The target is a c-type cytochrome from Sphingobacterium, possibly a single domain of it: MTVLNVSYTNFSKALFETKCSSCHATGRSASGRWTFSGYISVKDNIAKINNAVLVTKSMPLGSSLSAKEIELLDAWIKRNSPEN

The starting binder is an antibody Fv, its heavy (H:) and light (L:) chains each numbered sequentially: VH: QVQLVQSGAEVKKPGASVKVSCKASGYTFTDALIHWVRQAPGQGLEWMGTINLYNGRTNYAQKFQGRVSMTRDTSTSTVYMELSSLRYEDTAVYYCARFEIWFLAPPGDTPTDGLDYWGQGTLVTVSS VL: QSVLTQPASVSGSPGQSITISCTGTSSDVENYGFVSWYQQHPGKAPKLMIYEDSKRASGVSSRFSGSKSGNTASLTISGLQAEDEADYYCFSEARDGYAVFGGGTKLTVL

Predicted structure:
């Protein structure tokens, strides 16, 4: 995938599963505020995700995104976070 | 109640260093960023940098890169800002301010994505 | 570095409405985070008034409102009162964990 065709299905799903689900999946320690449960849960909270991950860099706590992951996540959000 | 209590005023000579402390209480210490902001006499607010209290990661304004160091001690719930190679123009009130991390806030909190609680400020005077 | 530009001063009479602008120099809105607004009385620490562009902080009068359109955020104070005389700052994070305050606006109530 590229910055021109990046989607939830081809990129962001795997990113969130890798970086976010250990704490934010259903029943996990940080799921009370936001639960990662699929595309809708991400799309509905995309402004908070953008702010925490790309702007403030307050998330994720234990790992970091690579430069390529940041580039692709930013491009996906700027394309209005398409599912496919 | 969230409180940020800073160390007392300091007088320093040019070339020295100063270390200002900011003790936090009333919230889960590691679930926030702390921003350091200064204000020279008669001037506006100037952002100096942030520290993530969970992992210790810092981001410094380019103006202060190389002269500022921000650290935290989770065992005492205290954040520190150290500014070295002081100049007369570093005379200012230095503030710590809290940014609650939205994704970590308990459901009953209203995280602001802003600087919701401020320390009382610490005057640092640089004079010969 | 990102810059947020505010007017140096504004004034109004008791009961009037005033608006303070805060304009980013970057034209790319995606590079700015949420805007927040702070009131500072002389000798005091700043107080959060508006967060997330338009939401009032707890205990802040409904006379204060915020908005953002494009690269410009605005703070509007209606029904001006003497205690509103203060300095006002906008604040935004400018991507990658950096942040910036506007230059500040002195509000005088005449």
């Amino acid at each position: 995938m590229t910055v021109l065709n990046v989607s939830y299905t081809n990129f962001s799903k795997a990113l969130f599963e890798t970086k976010c689900s250990s704490c934010h999946a259903t029943g996990r320690s940080a799921s009370g505020r936001w639960t990662f449960s699929g595309y809708i849960s991400v799309k509905d909270n995309i402004a908070k995700i953008n702010n925490a991950v790309l702007v403030t860099k307050s998330m994720p706590l234990g790992s970091s995104l690579s430069a390529k992951e940041i580039e692709l996540l930013d491009a996906w959000i700027k394309r209005n976070s398409p599912e496919n | 109640q969230v409180q940020l209590v800073q160390s007392g005023a300091e007088v320093k000579k040019p070339g020295a260093s100063v270390k200002v402390s900011c003790k936090a209480s009333g919230y889960t210490f590691t679930d926030a960023l702390i921003h350091w902001v200064r204000q020279a006499p008669g001037q506006g607010l100037e952002w100096m940098g942030t520290i993530n209290l969970y992992n210790g990661r810092t981001n410094y304004a380019q103006k202060f890169q190389g002269r500022v160091s921000m650290t935290r001690d989770t065992s005492t719930s205290t954040v520190y800002m150290e500014l070295s190679s002081l100049r007369y123009e570093d005379t200012a009130v230095y503030y710590c301010a809290r940014f609650e991390i939205w994704f970590l806030a308990p459901p009953g909190d209203t995280p602001t994505d802003g600087l919701d609680y401020w320390g009382q400020g610490t005057l640092v005077t640089v004079s010969s | 570095q990102s810059v947020l530009t505010q007017p140096a001063s504004v004034s109004g009479s008791p009961g009037q409405s005033i608006t303070i602008s805060c304009t980013g120099t970057s034209s790319d809105v995606e590079n700015y985070g949420f805007v927040s607004w702070y009131q500072q009385h002389p000798g005091k620490a700043p107080k959060l008034m508006i967060y997330e562009d338009s939401k009032r902080a707890s205990g802040v009068s409904s006379r204060f409102s915020g908005s953002k359109s494009g690269n410009t955020a605005s703070l509007t104070i209606s029904g001006l009162q003497a205690e509103d005389e203060a300095d006002y700052y906008c604040f935004s994070e400018a991507r990658d964990g950096y942040a910036v305050f506007g230059g500040g606006t002195k509000l005088t109530v005449l």

Every structure and every effect on binding described here is a computational prediction, not a measurement.

## Round 1: Three changes across both chains

H:Arg57Gln/H:Phe103Tyr/L:Asp96Thr is predicted to weaken binding greatly, and the starting design remains the running best. In that design, H:Phe103 in CDR-H3 sits among target His24, Trp34, Lys48, Ile49, Ala52 and Met59. L:Asp96 in CDR-L3 forms backbone hydrogen bonds with target Leu54 and Val55 and a salt bridge with Lys57, while H:Arg57 in CDR-H2 only grazes the target. The variant cannot be placed reliably. A hydroxyl may suit the largely nonpolar site of H:Phe103 poorly, but the three effects cannot be separated here.

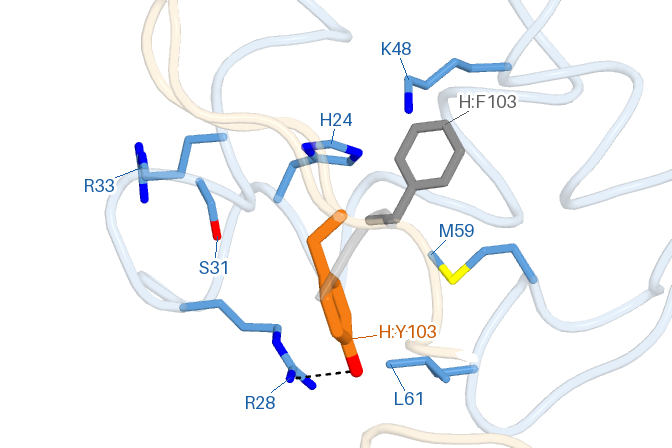
H:Phe103Tyr near target His24, Arg33, Lys48 and Met59, with the old side chain in gray, the new one in orange and target residues in blue. These views use one predicted model apiece and draw its polar contacts as dashes; only those that persist from model to model count as bonds in the text.

## Round 2: An acid in CDR-L2

The binder with L:Glu52Gly is expected to bind less tightly than the running best and is not kept. L:Glu52 forms a salt bridge with target Lys48, which glycine cannot do, and the variant has no well-defined placement. The charge pair therefore seems to matter, although a more flexible loop could also contribute.

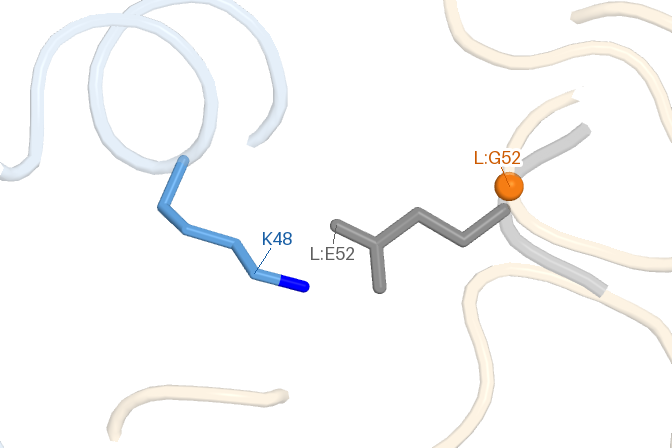
L:Glu52Gly beside target Lys48.

## Round 3: Changes in three loops

With H:Asp109Gly/L:Phe34Leu/L:Gly97Pro, predicted affinity falls steeply, and the changes are dropped. In the running best, the backbones of H:Asp109 and L:Gly97 hydrogen-bond to target Arg33 and Val55 respectively, and L:Phe34 rests against target Asn51. The variant's position on the target is too uncertain to yield contacts. Proline lacks an amide hydrogen and restricts the backbone, making it a plausible culprit, but a looser CDR-H3 or the lost aromatic ring could also be responsible.

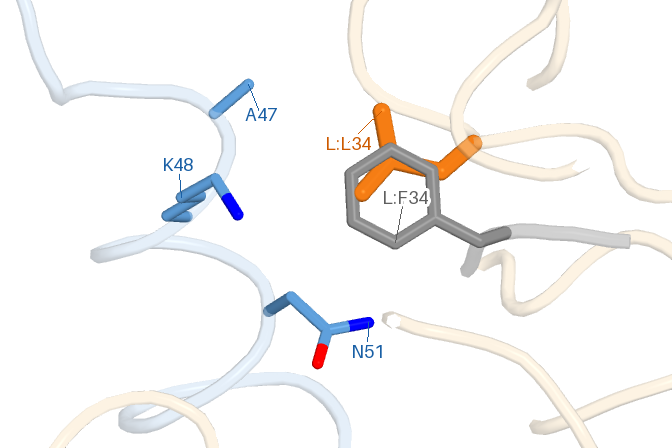
L:Phe34Leu near target Ala47, Lys48 and Asn51.

## Round 4: CDR-H2 and a CDR-H3 proline

H:Asn52Lys/H:Arg57Tyr/H:Pro111Trp leaves predicted binding about as it is, so the running best stands. The lysine, like the asparagine before it, only brushes the target around Lys57 and Ser58. The tyrosine finds no lasting partner, and the tryptophan gives up the proline's packing against target Arg33. Elsewhere, L:Arg95 gains a hydrogen bond to target Asn50, H:Asn55 loses its bond to the target Leu61 backbone, and L:Lys55 approaches the like-charged target Lys48. These shifts may offset one another, or each may matter little.

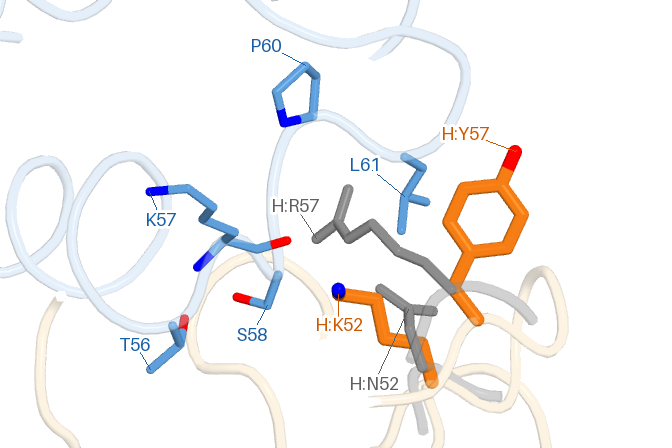
H:Asn52Lys and H:Arg57Tyr near target Thr56, Lys57, Ser58, Pro60 and Leu61.

## Round 5: A valine in CDR-L1

The binder with L:Val35Ile is predicted to bind about as well as the running best and is not adopted. Neither side chain makes steady contact with the target, so the extra methylene group apparently has nothing to offer the interface.

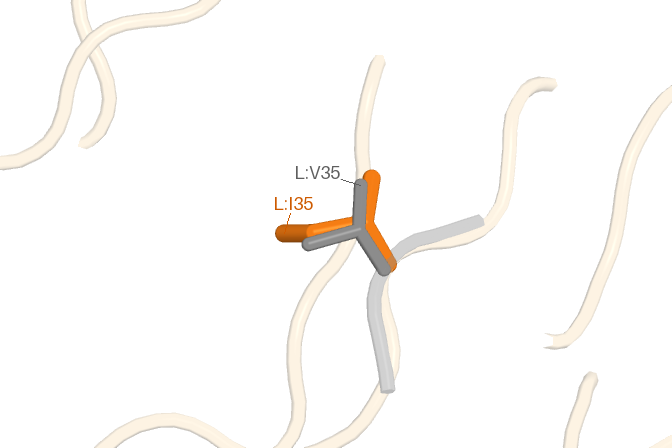
L:Val35Ile, with no target residue close enough to be drawn.

## Round 6: An asparagine in CDR-H2

With H:Asn52His, predicted affinity rises, and the variant becomes the running best. The asparagine merely skims target Lys57, Ser58 and Leu61, whereas the histidine packs against Ser58 and hydrogen-bonds to its backbone. The imidazole ring offers a flat surface and a hydrogen-bonding nitrogen together, which probably suits this target loop better than a short amide or the flexible lysine of round 4.

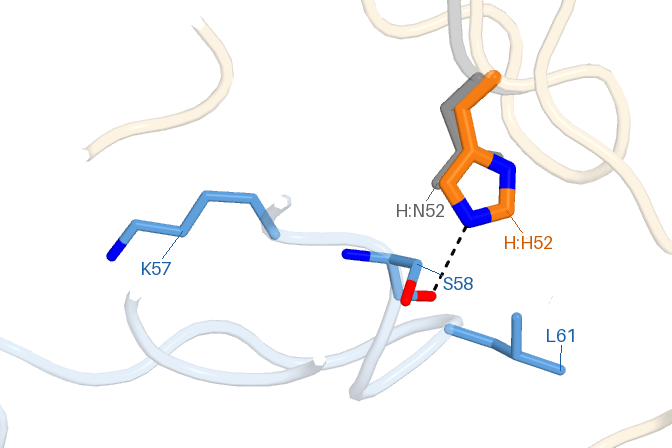
H:Asn52His near target Lys57, Ser58 and Leu61.

## Round 7: Two positions in CDR-L3

L:Ala94Thr/L:Asp96Asn is predicted to strengthen binding, and both changes are carried forward. L:Thr94 makes only glancing contact with target Val55, where the alanine had no steady contact. L:Asn96 retains the backbone hydrogen bonds to target Leu54 and Val55 and the packing against Lys57, but gives up the salt bridge. Meanwhile, L:Glu30 gains a salt bridge with target Lys78. The charge pair with Lys57 thus appears dispensable, though this round alone cannot assign the gain to either change.

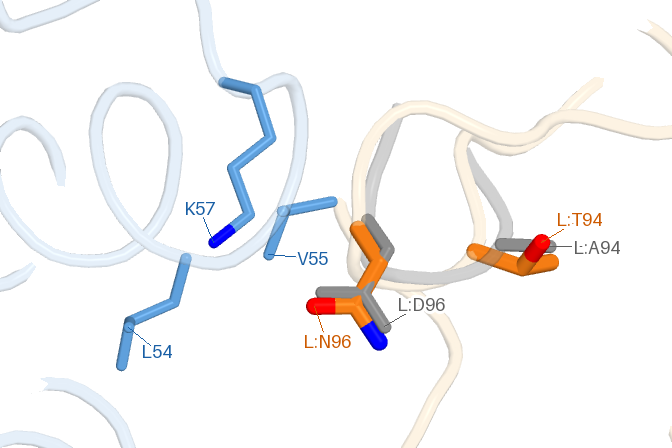
L:Asp96Asn and L:Ala94Thr near target Leu54, Val55 and Lys57.

## Round 8: A phenylalanine in CDR-H3

The binder with H:Phe103Tyr is expected to bind far less tightly than the running best and is set aside. The phenylalanine nestles against target Trp34, Lys48, Ile49, Ala52 and Met59. Of these, the tyrosine keeps only Met59, and it lies against His24 and Arg33 instead. Its neighbour H:Trp102 loses its packing on target Arg33, and minor new contacts elsewhere do not appear to compensate. The likely explanation is that the pocket cannot accommodate a polar hydroxyl, which displaces the ring. This change may also account for much of the loss in round 1.

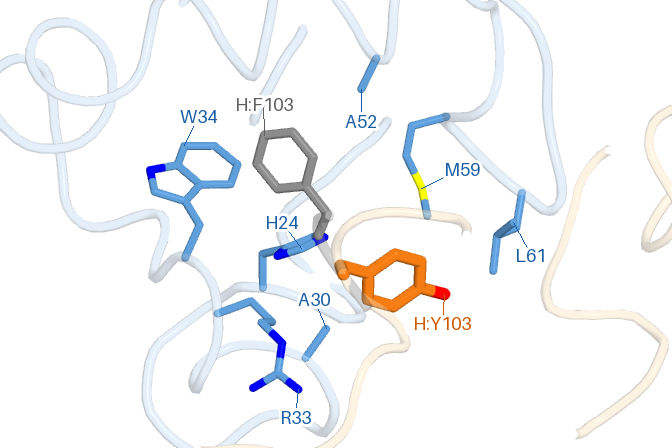
H:Phe103Tyr among target His24, Arg33, Trp34, Ala52 and Met59.

## Round 9: A threonine in CDR-L3

With L:Thr94Leu, predicted affinity is essentially level, and the threonine stays. Leucine, like threonine, only grazes target Val55. The position seems too peripheral to benefit from a larger hydrophobic side chain.

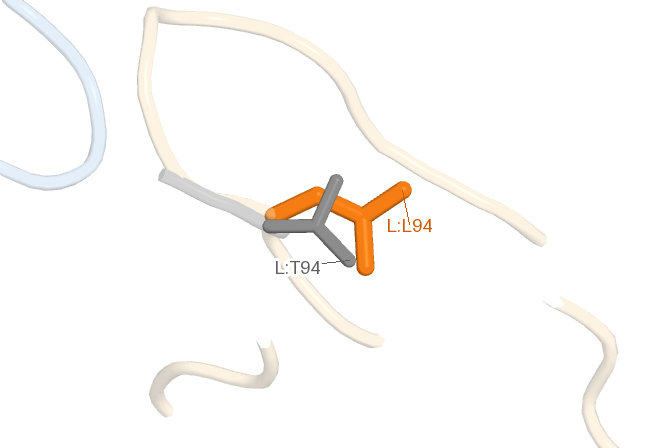
L:Thr94Leu, with no target residue near enough to appear.

## Round 10: A histidine and an arginine

H:His52Phe/L:Arg95Lys is predicted to weaken binding sharply and is discarded. Phenylalanine still packs against target Ser58 but cannot make the histidine's hydrogen bond. Lysine keeps the arginine's charge yet loses its salt bridge with target Asp74, perhaps for lack of reach, and only brushes Val55. H:Asn55 and H:Arg57 also lose hydrogen bonds to the target backbone at Leu61 and Gly62, and H:Leu33 slips off Ser58. Both changes remove a polar interaction, so either or both could explain the result.

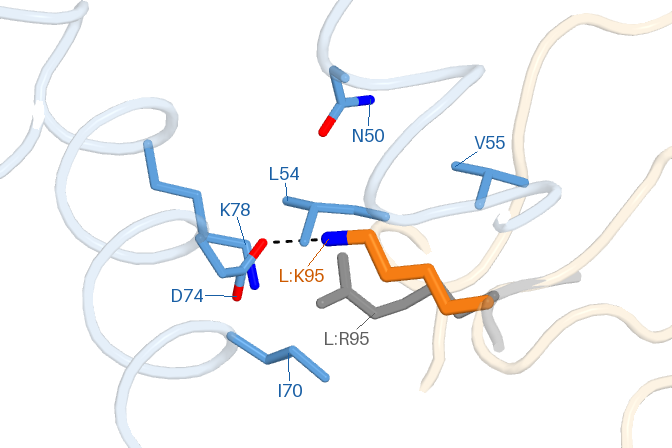
L:Arg95Lys near target Asn50, Leu54, Val55, Asp74 and Lys78.

## Round 11: Two starting residues revisited

The binder with H:His52Asn/L:Asn96Asp is predicted to bind much less tightly than the running best, which is retained. H:Asn52 loses the hydrogen bond and close packing at target Ser58. L:Asp96 recovers its salt bridge with target Lys57, but in this model lacks the backbone bonds to Leu54 and Val55. H:Ile101 also leaves target Met59, while H:Leu104 moves onto it. The result agrees with rounds 6 and 7 and suggests that the restored charge pair cannot make up for the lost contacts.

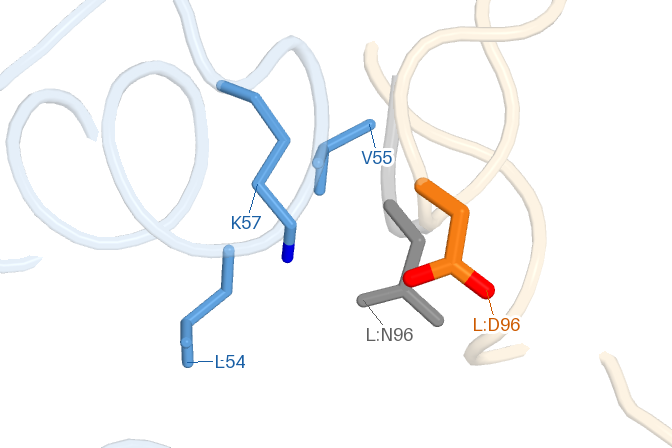
L:Asn96Asp near target Leu54, Val55 and Lys57.

## Round 12: A tyrosine in CDR-H2

With H:Tyr54Arg, predicted affinity drops, and the tyrosine is kept. Both residues pack against target Leu61, and nearby H:Arg57 shifts its hydrogen bond from the backbone of target Gly62 to that of Lys57. The contacts do not clearly explain the loss, although an aromatic ring is plausibly a better cover for leucine than a flexible, charged chain.

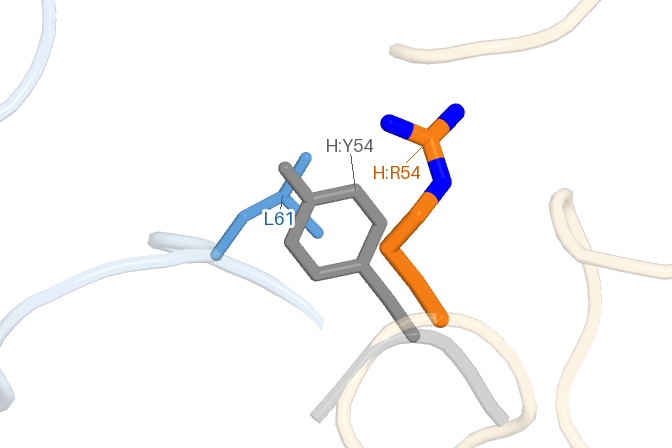
H:Tyr54Arg beside target Leu61.

## Round 13: Both CDR3 loops

H:Phe99Tyr/H:Ile101Phe/L:Glu93Gly is predicted to strengthen binding and becomes the running best. H:Tyr99 preserves the packing on target Thr56 and adds a hydrogen bond to Asn51, so here a hydroxyl finds a partner. H:Phe101 keeps the isoleucine's contacts with target Ser58 and Met59 and extends to Leu61. L:Gly93 gives up the glutamate's packing on target Thr56, possibly making room for the tyrosine.

Elsewhere, H:Leu104, L:Glu30 and L:Phe34 gain packing on target Met59, Lys78 and Ala47 respectively. H:Leu33 loses target Ser58, and H:Arg57 loses its bond to Gly62, so neither contact seems essential. The gain belongs to the three changes as a set.

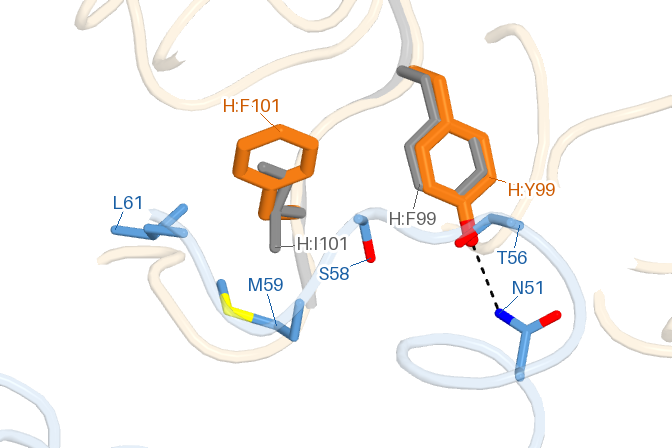
H:Ile101Phe and H:Phe99Tyr near target Asn51, Thr56, Ser58, Met59 and Leu61.

## Round 14: A leucine in CDR-H1

The binder with H:Leu33Met is expected to bind about as tightly as the running best and is not taken up. The leucine now only skims target Thr56, while the longer methionine reaches Ser58. That contact seems to add little, perhaps because H:His52 and H:Phe101 already cover the serine.

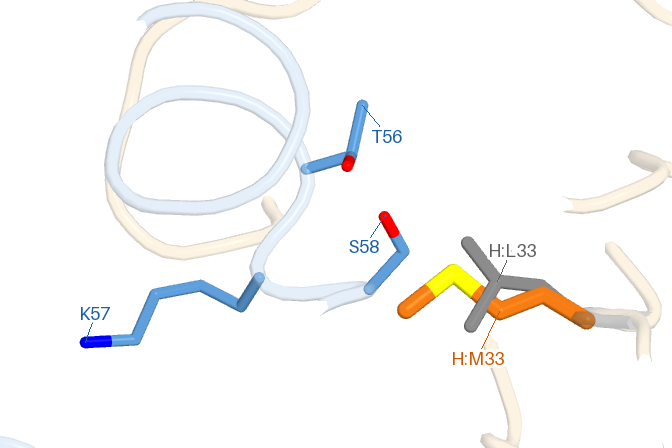
H:Leu33Met near target Thr56, Lys57 and Ser58.

## Round 15: An aspartate in CDR-H3

With H:Asp109Asn, predicted affinity holds steady, and the aspartate remains. Both residues hydrogen-bond to target Arg33 through their own backbone, which probably explains why the side-chain charge makes little difference.

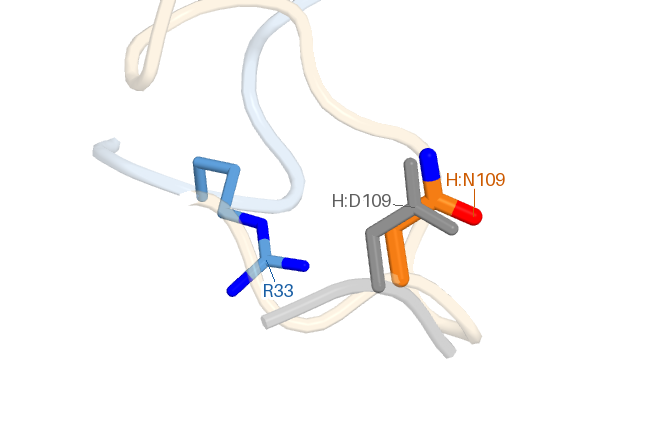
H:Asp109Asn beside target Arg33.

## Round 16: Position 94 of the light chain

L:Thr94Ala is predicted to leave binding much as it is, and the running best is unchanged. Alanine and threonine both make only marginal contact with target Val55. Together with round 9, this suggests that the gain in round 7 comes mainly from L:Asp96Asn, although the surrounding design differs.

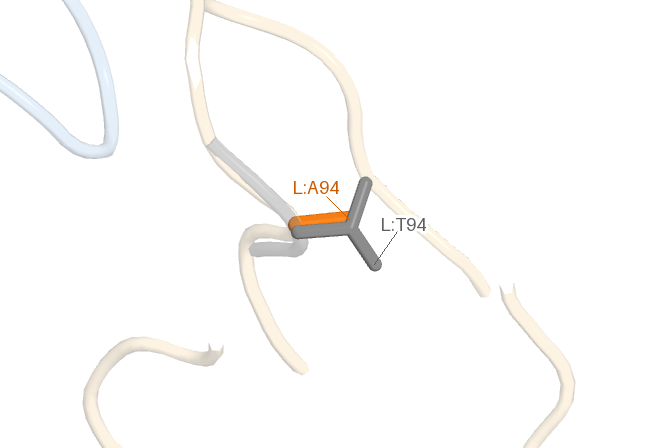
L:Thr94Ala, with no target residue within range of the view.

## The resulting design and the target's preferences

The best design overall is that of round 13, which carries H:Asn52His/H:Phe99Tyr/H:Ile101Phe/L:Glu93Gly/L:Ala94Thr/L:Asp96Asn. It is predicted to bind far better than the starting design, with moderate confidence in the modelled interface.

Its sequence is: VH: QVQLVQSGAEVKKPGASVKVSCKASGYTFTDALIHWVRQAPGQGLEWMGTIHLYNGRTNYAQKFQGRVSMTRDTSTSTVYMELSSLRYEDTAVYYCARYEFWFLAPPGDTPTDGLDYWGQGTLVTVSS VL: QSVLTQPASVSGSPGQSITISCTGTSSDVENYGFVSWYQQHPGKAPKLMIYEDSKRASGVSSRFSGSKSGNTASLTISGLQAEDEADYYCFSGTRNGYAVFGGGTKLTVL

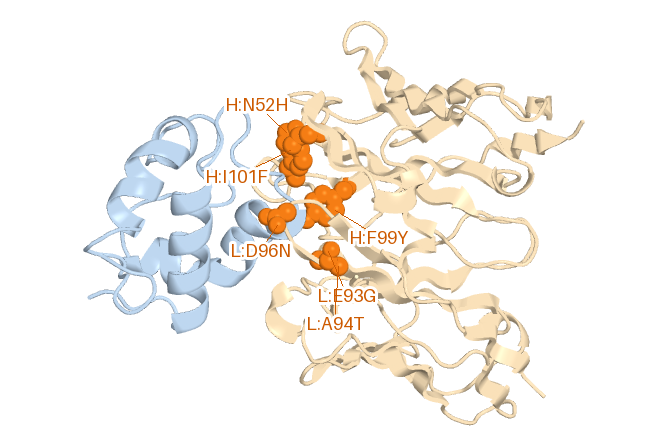
The whole final complex, with the target in pale blue, the binder in pale orange and the side chains that differ from the start as orange spheres.

The predictions favor an interface built around phenylalanine at H:103, seated among target His24, Trp34, Lys48, Ile49, Ala52 and Met59. Along the target loop from Ser58 to Leu61, they favor rings: histidine at H:52, which both packs and hydrogen-bonds, and tyrosine at H:54. Phenylalanine at H:101, tyrosine at H:99 reaching target Asn51, and glycine at L:93 are supported as a group.

In the light chain, the predictions favor glutamate at L:52 opposite target Lys48, and a neutral asparagine at L:96 whose backbone, with that of L:Gly97, pairs with target Leu54 and Val55. Arginine at L:95, facing target Asp74, is prudent to keep, though it is never changed alone. Positions H:33, L:35 and L:94 tolerate the substitutions tried, and H:109 does not need its charge.

The clearest things to avoid are a hydroxyl at H:103, arginine at H:54 and loss of the acid at L:52. Phenylalanine at H:52, lysine at L:95 and proline at L:97 are also suspect, but only on the evidence of combined changes.